# Fitting a nanobody to the strands of a DUF4783 protein

The surface this nanobody covers is made mostly of beta strands, with a few loop residues alongside, and it mixes aromatic, aliphatic and charged side chains. It belongs to a DUF4783 domain-containing protein from Lewinellaceae.

Target sequence: MKLMLFIYMALLGPLFPAADQAPVALDDVCRAIGGGDIDQLVAAMDAEVELSILDEEDVYSREEAKQALNGFFAKFSPTSFGKVHQGASKSDDAEYCIGTLSTKNGSFRVYVYVAKKNNGVVLQELRFDRG

Starting nanobody: DVQLVESGGGLVQPGGSLRLSCAASGFTFSILAMGWFRQAPGKEREFIGAILVRRRITFYAVSEKGRFTISRDNSKNTLYLQMNSLRPEDTAVYYCAATAYSVNDSEFFDYWGQGTLVTVSS

Predicted complex (target, then binder):
Amino acid sequence: MKLMLFIYMALLGPLFPAADQAPVALDDVCRAIGGGDIDQLVAAMDAEVELSILDEEDVYSREEAKQALNGFFAKFSPTSFGKVHQGASKSDDAEYCIGTLSTKNGSFRVYVYVAKKNNGVVLQELRFDRG
Amino acid sequence: DVQLVESGGGLVQPGGSLRLSCAASGFTFSILAMGWFRQAPGKEREFIGAILVRRRITFYAVSEKGRFTISRDNSKNTLYLQMNSLRPEDTAVYYCAATAYSVNDSEFFDYWGQGTLVTVSS
């Protein structure tokens, strides 16, 4: 433990750097998928996100996406995520990643699309297809 | 039958330009991405770049230096690779590849062409 509680109480209370609480790179989003970290995924999302889970696709608000991911990860608890491929667009300020999500109840192909905005990325599309 | 057929390869002088085409046919499902790879003799296959078909956004390998441009004609399901300022080290077999949203394969690119040879030589 980094002495966060008593040191931060002495200054201005607990500090949570925005970079530690939200993904700033595509790799952070992929890591959150592999760990089933829905809060971190939602924090990385745009106001609306295209989410497809096993052919059920819609444009979701962050709260709707959180509910859908909670349901999915409850049934298919992530154990790891392995990247198969990734790319970056020079002209469109975007990146994508495709990989395999391993869970106790099956493996899934995952497609992740992020836009570069400011000093980080914003998750705009996430797809889970049975692999 | 799903087919990817590359064309446009050949012999070109250093500093020259060449445009490769990849015609896609036989797809009964939506294509997520189409891309270009190359393989020089004795080397591993190298990713050049890809286009996300629905979003119409091109992506290039981090090592790409801006001499190559990927585009696609949506009406013809044809992918292009424009190569400029060609160098002898660009000599390779160039492959077109594609992937779908819902294939049952762990490989990222599930469909490959047979390749077209590009030779850059004086």

The structures and binding outcomes here are computational estimates, and none has been measured. Each trial alters the working design, meaning the best-ranked nanobody so far. Changes always refer to the binder, whose three recognition loops are CDR1, CDR2 and CDR3. Numbering runs sequentially along each chain and follows no antibody scheme.

## The CDR2 and CDR3 loops

Trial 1. What does R54H + F59T do in CDR2? The starting nanobody cannot be placed reliably on the target, so neither old residue has known partners.

Prediction: The variant ranks lower, and its placement is also uncertain. It gives up a positive charge and a phenyl ring, but there are no contacts to show which matters.

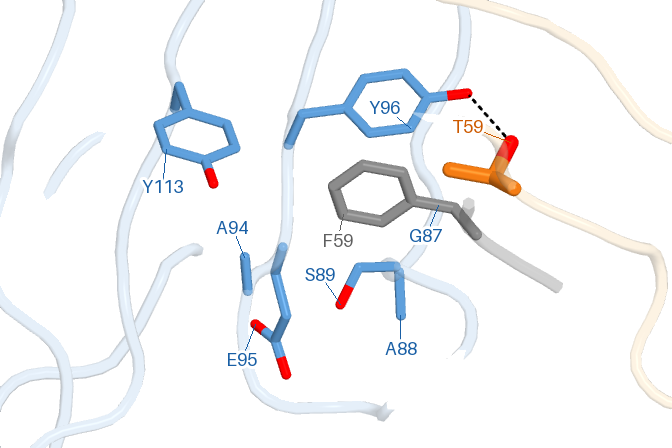
F59T near target G87 to S89 and A94 to Y96, with the old side chain gray, the new one orange and target residues blue. Here and below, any dashes link polar atoms that lie close in one sampled model; the text follows the consensus of the predictions, so the two can differ.

Trial 2. How does F108E fare, putting an acid in place of a CDR3 ring whose contacts are unknown?

Prediction: It is expected to reduce affinity. No dependable binding geometry emerges to explain why.

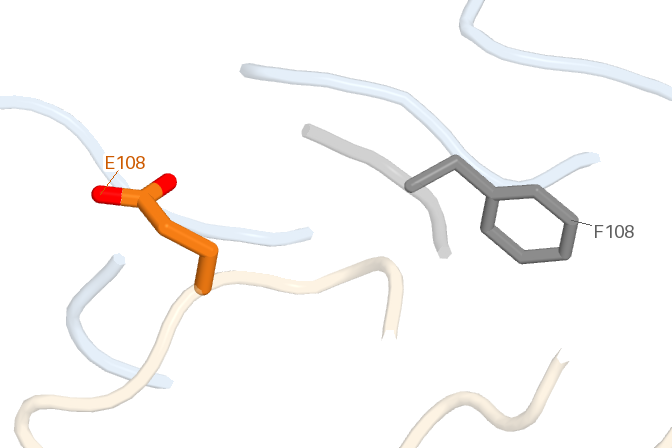
F108E, with the old binder laid onto the new pose and no target residue close enough to draw.

Trial 3. What about F59H alone, which gives this still unplaced CDR2 position a smaller, more polar ring?

Prediction: This is a predicted loss. Histidine suits the starting design less than phenylalanine does, although the unresolved docking offers no reason.

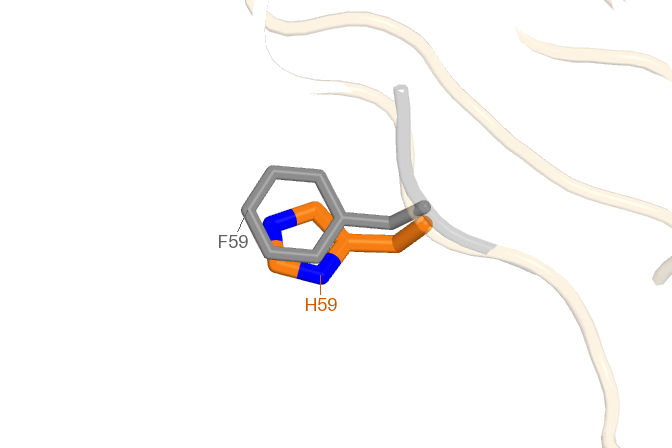
F59H, with the old binder overlaid on the new pose and no target residue in range.

Trial 4. Neither R55 in CDR2 nor V103 in CDR3 has an assignable partner yet. What follows from R55K + V103Q?

Prediction: The pair is expected to hurt. Lysine keeps the charge and glutamine adds polarity, but without a settled pose neither effect can be traced.

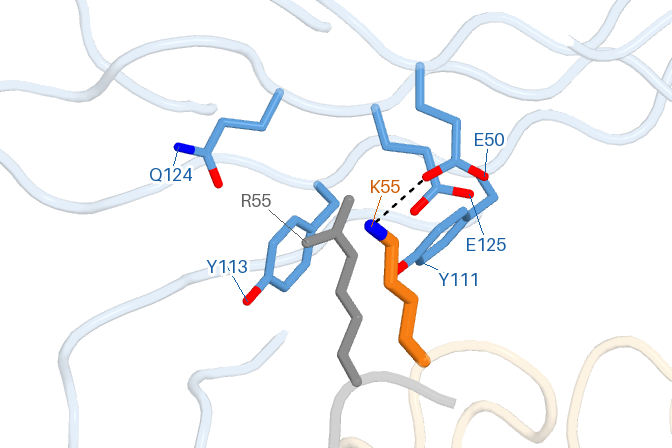
R55K beside target E50, Y111, Y113, Q124 and E125.

Trial 5. How does F109N compare, exchanging another CDR3 ring with unknown contacts for a small amide?

Prediction: It ranks lower, with no trustworthy structure to interpret. The starting sequence remains the working design.

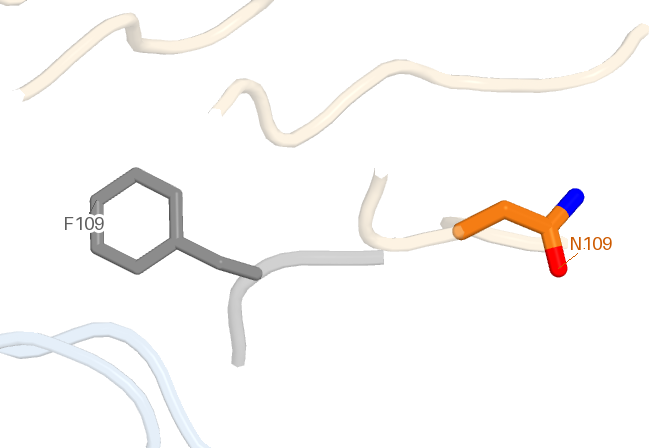
F109N, with the old binder laid onto the new pose and no target residue near enough to show.

Trial 6. What happens when D105S removes a negative charge from CDR3, at a position with no established partner?

Prediction: The modelled interaction gets stronger, and D105S is carried forward. The nanobody now takes a definite pose, yet S105 makes no consistent target contact. The benefit may come from losing the aspartate's charge or from altering the loop's shape.

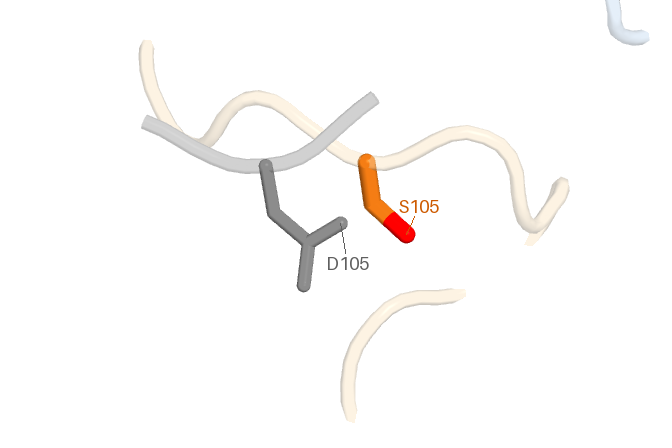
D105S, with no target residue close enough to draw.

## Across the target's strands

Trial 7. Binder T99 hydrogen-bonds to target R109. What does the longer polar side chain of T99Q do?

Prediction: Affinity is expected to fall, and the pose becomes uncertain again. Glutamine can also form hydrogen bonds, so threonine's short, branched shape is probably part of what fits here.

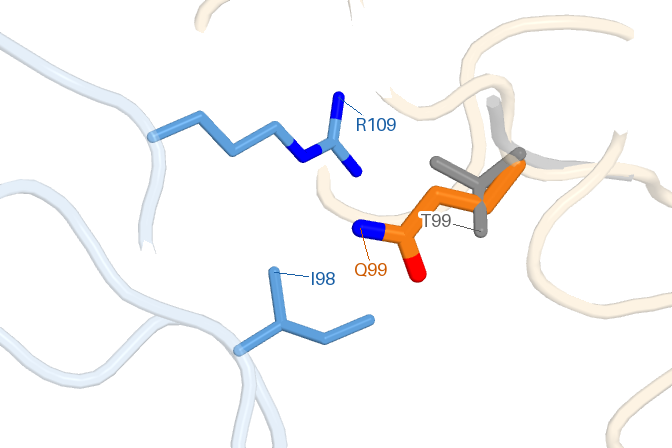
T99Q near target I98 and R109, with the variant laid onto the earlier design's pose.

Trial 8. Binder F59 lies against target G87, A88, S89, A94, E95 and Y96, while binder F108 rests on target H85 and I98. What comes of removing both rings with F59L + F108A?

Prediction: The result is a predicted gain, and both changes stay. L59 keeps the same neighbours, and A108 adds target V84 to its own. Binder Y60 forms a backbone-to-backbone hydrogen bond with target A88 and meets target K90. Target S89 gains contact with binder I57 but loses its hydrogen bond to binder T58. Smaller side chains may let the backbones settle together, though neither change is isolated.

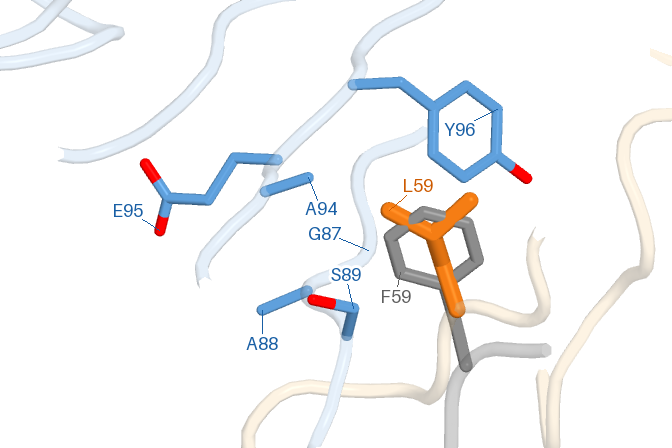
F59L against target G87, A88, S89, A94, E95 and Y96.

## CDR3 and the target's C-terminal end

Trial 9. Binder Y101 leans on target R127. Binder V103 grazes target R109, D129 and R130, and binder N104 brushes target R130 and G131. How does Y101W + V103L + N104S rank?

Prediction: It ranks lower. W101 spreads over target R109, V110, Y111, R127 and D129, hydrogen-bonding to the last. L103 makes a backbone hydrogen bond with target R109, and S104 skims target R130. Elsewhere, binder I57 leaves target S89 and binder A108 leaves target V84, so the added local contact may come at the expense of the wider fit.

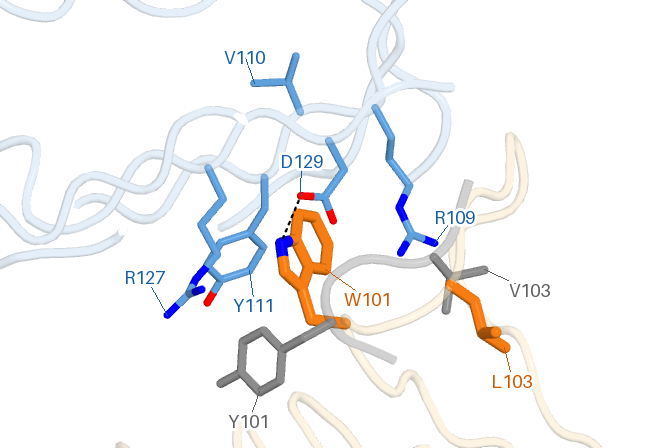
Y101W and V103L among target R109, V110, Y111, R127 and D129.

Trial 10. Binder T58 only just reaches target S89 and K90, and binder S105 now shares a backbone-to-backbone hydrogen bond with target R130. What does T58Y + S105N bring?

Prediction: It brings a large predicted loss, and the nanobody can no longer be placed with confidence. Both side chains grow, so crowding at either site is plausible.

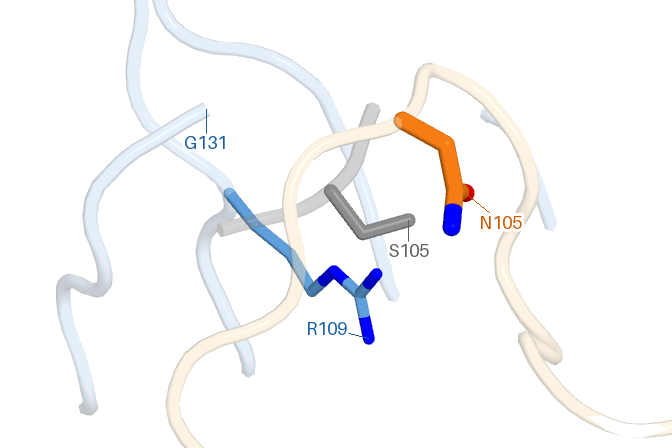
S105N near target R109 and G131.

## The target's tyrosines and acidic patch

Trial 11. Binder A33 in CDR1 has no lasting contact with the target. What is the effect of A33L?

Prediction: It is expected to enhance affinity and joins the working design. L33 reaches target Y96, probably filling space beside the ring with nonpolar surface. Binder R54 also ceases to sit near the like-charged target R127, which may ease repulsion. Binder Y101 gains a backbone hydrogen bond with target R109, while some packing lapses, including binder L52 on target Y96.

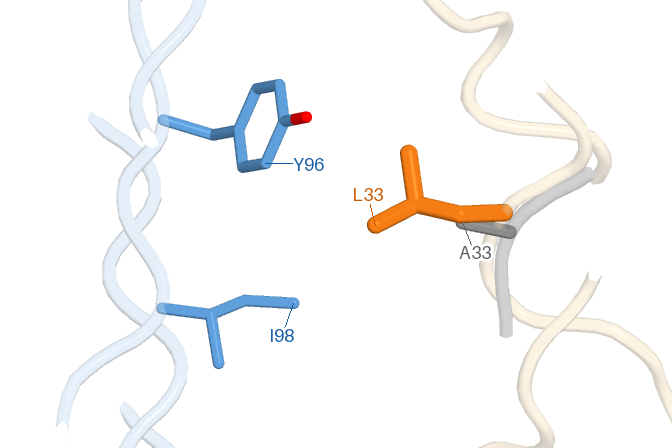
A33L beside target Y96 and I98.

Trial 12. Binder R55 forms salt bridges with target E50 and E125 and lies along target Y113. Binder T99 hydrogen-bonds to target R109. Where does R55Y + T99S lead?

Prediction: The modelled interaction gets much weaker. Y55 still contacts target Y113 and hydrogen-bonds to target E125, but a neutral ring cannot make salt bridges. S99 bonds to target Y111 in place of R109. Losing a positive charge beside the glutamates is a likely cost, though the serine may contribute.

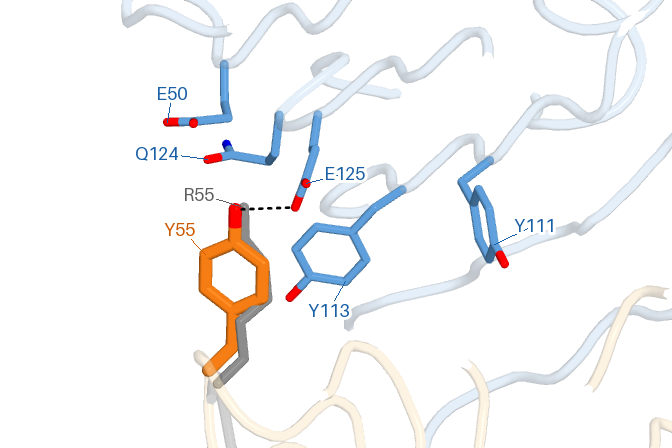
R55Y among target E50, Y111, Y113, Q124 and E125.

Trial 13. Binder R54 also pairs with target E50 and E125. Binder L59 covers target G87, A88 and A94 to Y96, and binder N104 lightly touches target R130 and G131. How does R54K + L59T + N104D fare?

Prediction: It ranks higher, and all three changes are kept. K54 bridges only to target E50, T59 retains target G87, A88 and Y96, and D104 stays peripheral. Binder L52 regains target Y96, perhaps because threonine leaves it room. Otherwise, the contacts do little to explain the gain.

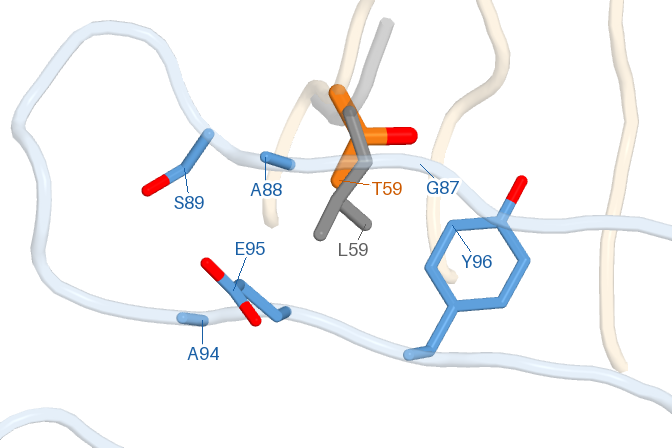
L59T against target G87 to S89 and A94 to Y96.

Trial 14. Binder K54 pairs with target E50, while binder S106 scarcely meets target T100 and G131. What does K54R + S106N do?

Prediction: The pair is expected to help and becomes part of the working design. R54 again engages both target E50 and E125, and N106 hydrogen-bonds to target S107 while resting on target G131. Arginine's broad charged tip and asparagine's extra reach could each contribute.

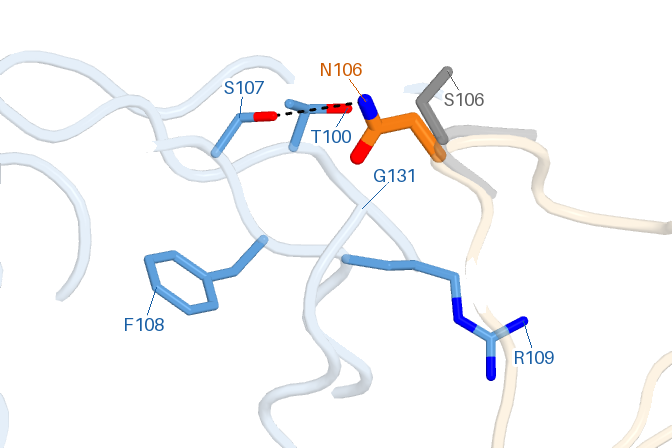
S106N near target T100, S107, F108, R109 and G131.

## Around target H85, Y96 and R109

Trial 15. Binder V103 sits against target R109 and D129, binder S105 grazes target R109, R130 and G131, and binder A108 contacts target H85 and I98. What is the result of V103Q + S105F + A108F?

Prediction: Expected affinity drops sharply. Q103 hydrogen-bonds to target R109, F105 meets target G131, and binder F108 covers target V84, H85, I98 and R109. The whole nanobody shifts, however, separating binder F47 from target H85 and binder L52 from target Y113. The extra bulk probably disturbs how it sits.

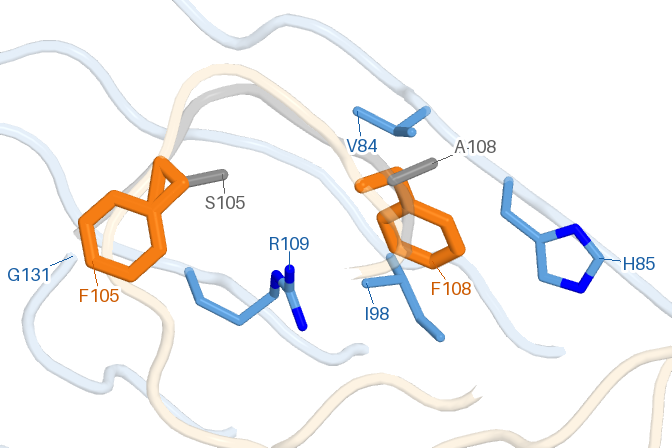
A108F and S105F near target V84, H85, I98, R109 and G131, with the old binder laid onto the new pose.

Trial 16. With binder T99 hydrogen-bonded to target R109 and binder Y101 against target R127, how does T99Q + Y101W compare?

Prediction: It ranks far lower. W101 keeps target R127, while Q99 touches target R109 without the hydrogen bond. Binder D110 gains a salt bridge to that arginine, but binder S102 and N106 lose their hydrogen bonds to target D55 and S107, respectively. The larger residues appear to rearrange CDR3 unfavorably.

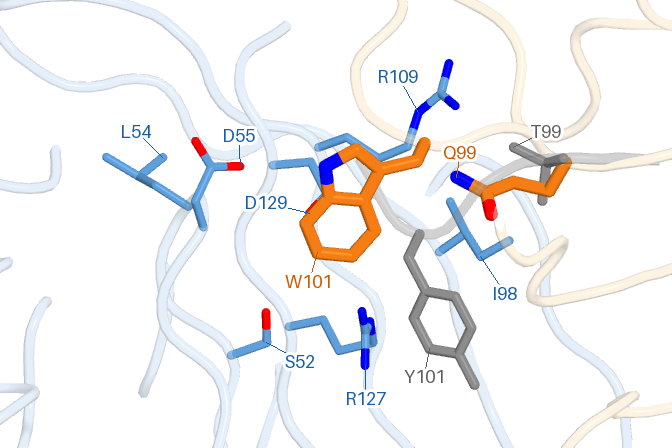
Y101W and T99Q near target D55, I98, R109, R127 and D129, with the old binder overlaid on the new pose.

Trial 17. Binder L33 rests on target Y96, and binder R54 bridges to target E50 and E125. What happens with L33Y + R54K?

Prediction: The predicted loss is large, and no reliable pose remains. Because R54K was part of a gain in trial 13, suspicion falls on the tyrosine, which may be too bulky here. This trial cannot separate the two.

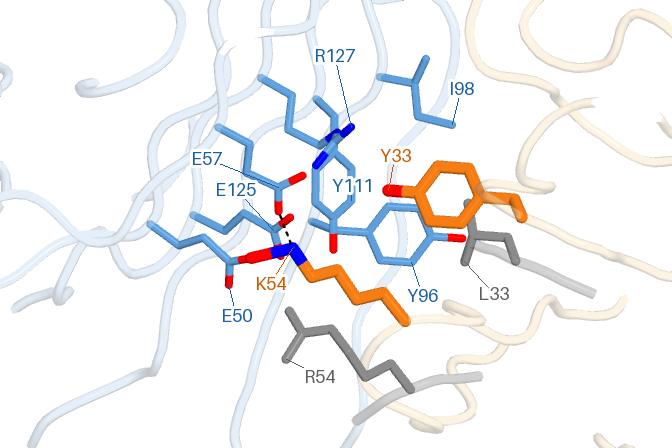
R54K and L33Y with target residues including E50, Y96, I98 and E125.

Trial 18. Binder Y101 lies on target R127, and binder A108 on target H85 and I98. What do the small polar residues of Y101N + A108S do?

Prediction: They are expected to reduce affinity greatly. N101 only skims target R109 and D129, and S108 hydrogen-bonds to the backbone of target V84. The pose moves, taking binder L32 off target Y111 and binder L52 off target Y113. Aromatic rings pack well against arginine, so losing the tyrosine may matter, as may the added polarity at binder position 108.

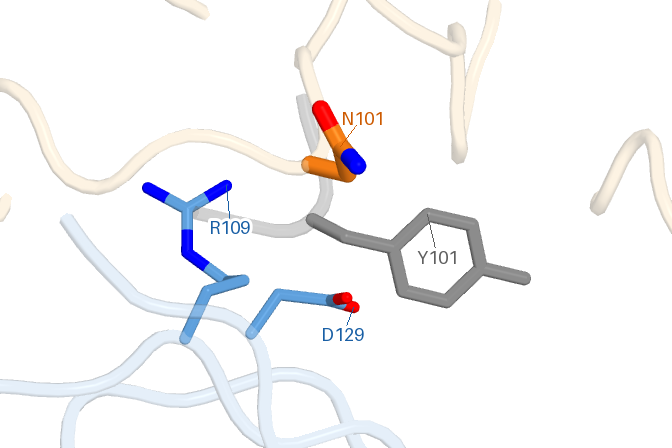
Y101N near target R109 and D129, with the old binder laid onto the new pose.

## The whole interface

The best design is the one from trial 14, carrying A33L + F59T + N104D + D105S + S106N + F108A. It ranks far above the start, and its interface is predicted with confidence.

Final nanobody: DVQLVESGGGLVQPGGSLRLSCAASGFTFSILLMGWFRQAPGKEREFIGAILVRRRITTYAVSEKGRFTISRDNSKNTLYLQMNSLRPEDTAVYYCAATAYSVDSNEAFDYWGQGTLVTVSS

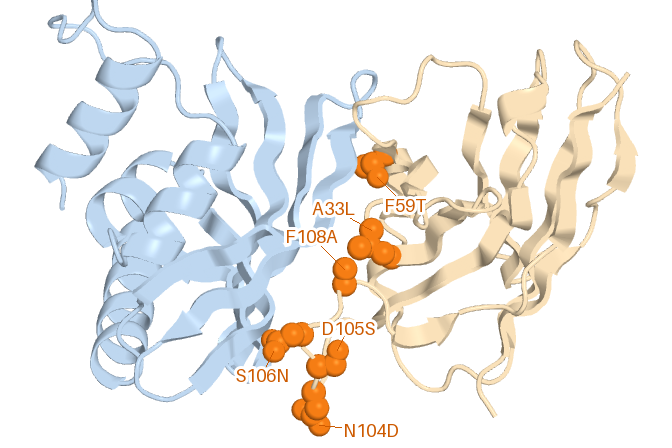
The final complex, with the target pale blue, the binder pale orange and side chains that differ from the start as orange spheres.

The predictions favor positive charge at binder positions 54 and 55, where arginines meet target E50 and E125. Nearby, they favor medium-sized aliphatic side chains: binder L32, L33, L52 and I57 together cover target Y96, Y111 and Y113. Compact binder T59 lies between T58 and Y60, whose backbone hydrogen bonds reach target S89 and A88.

In CDR3, the preferred pattern is threonine at 99 for target R109, tyrosine at 101 for target R127, and polar residues at 102 and 106 for target D55 and S107. Small residues rank best at binder 105 and 108, with alanine at 108 joining binder F47 and F109 around target H85.

The predictions argue against glutamine at binder 99 and aspartate at 105. On the less direct evidence of combined changes, they also discourage a neutral residue at 55, tyrosine at 33, replacing Y101, and added bulk at 58, 105 or 108. Several lower-ranked variants gain local contacts while losing others, so each new contact should be weighed against its effect on the rest of the interface.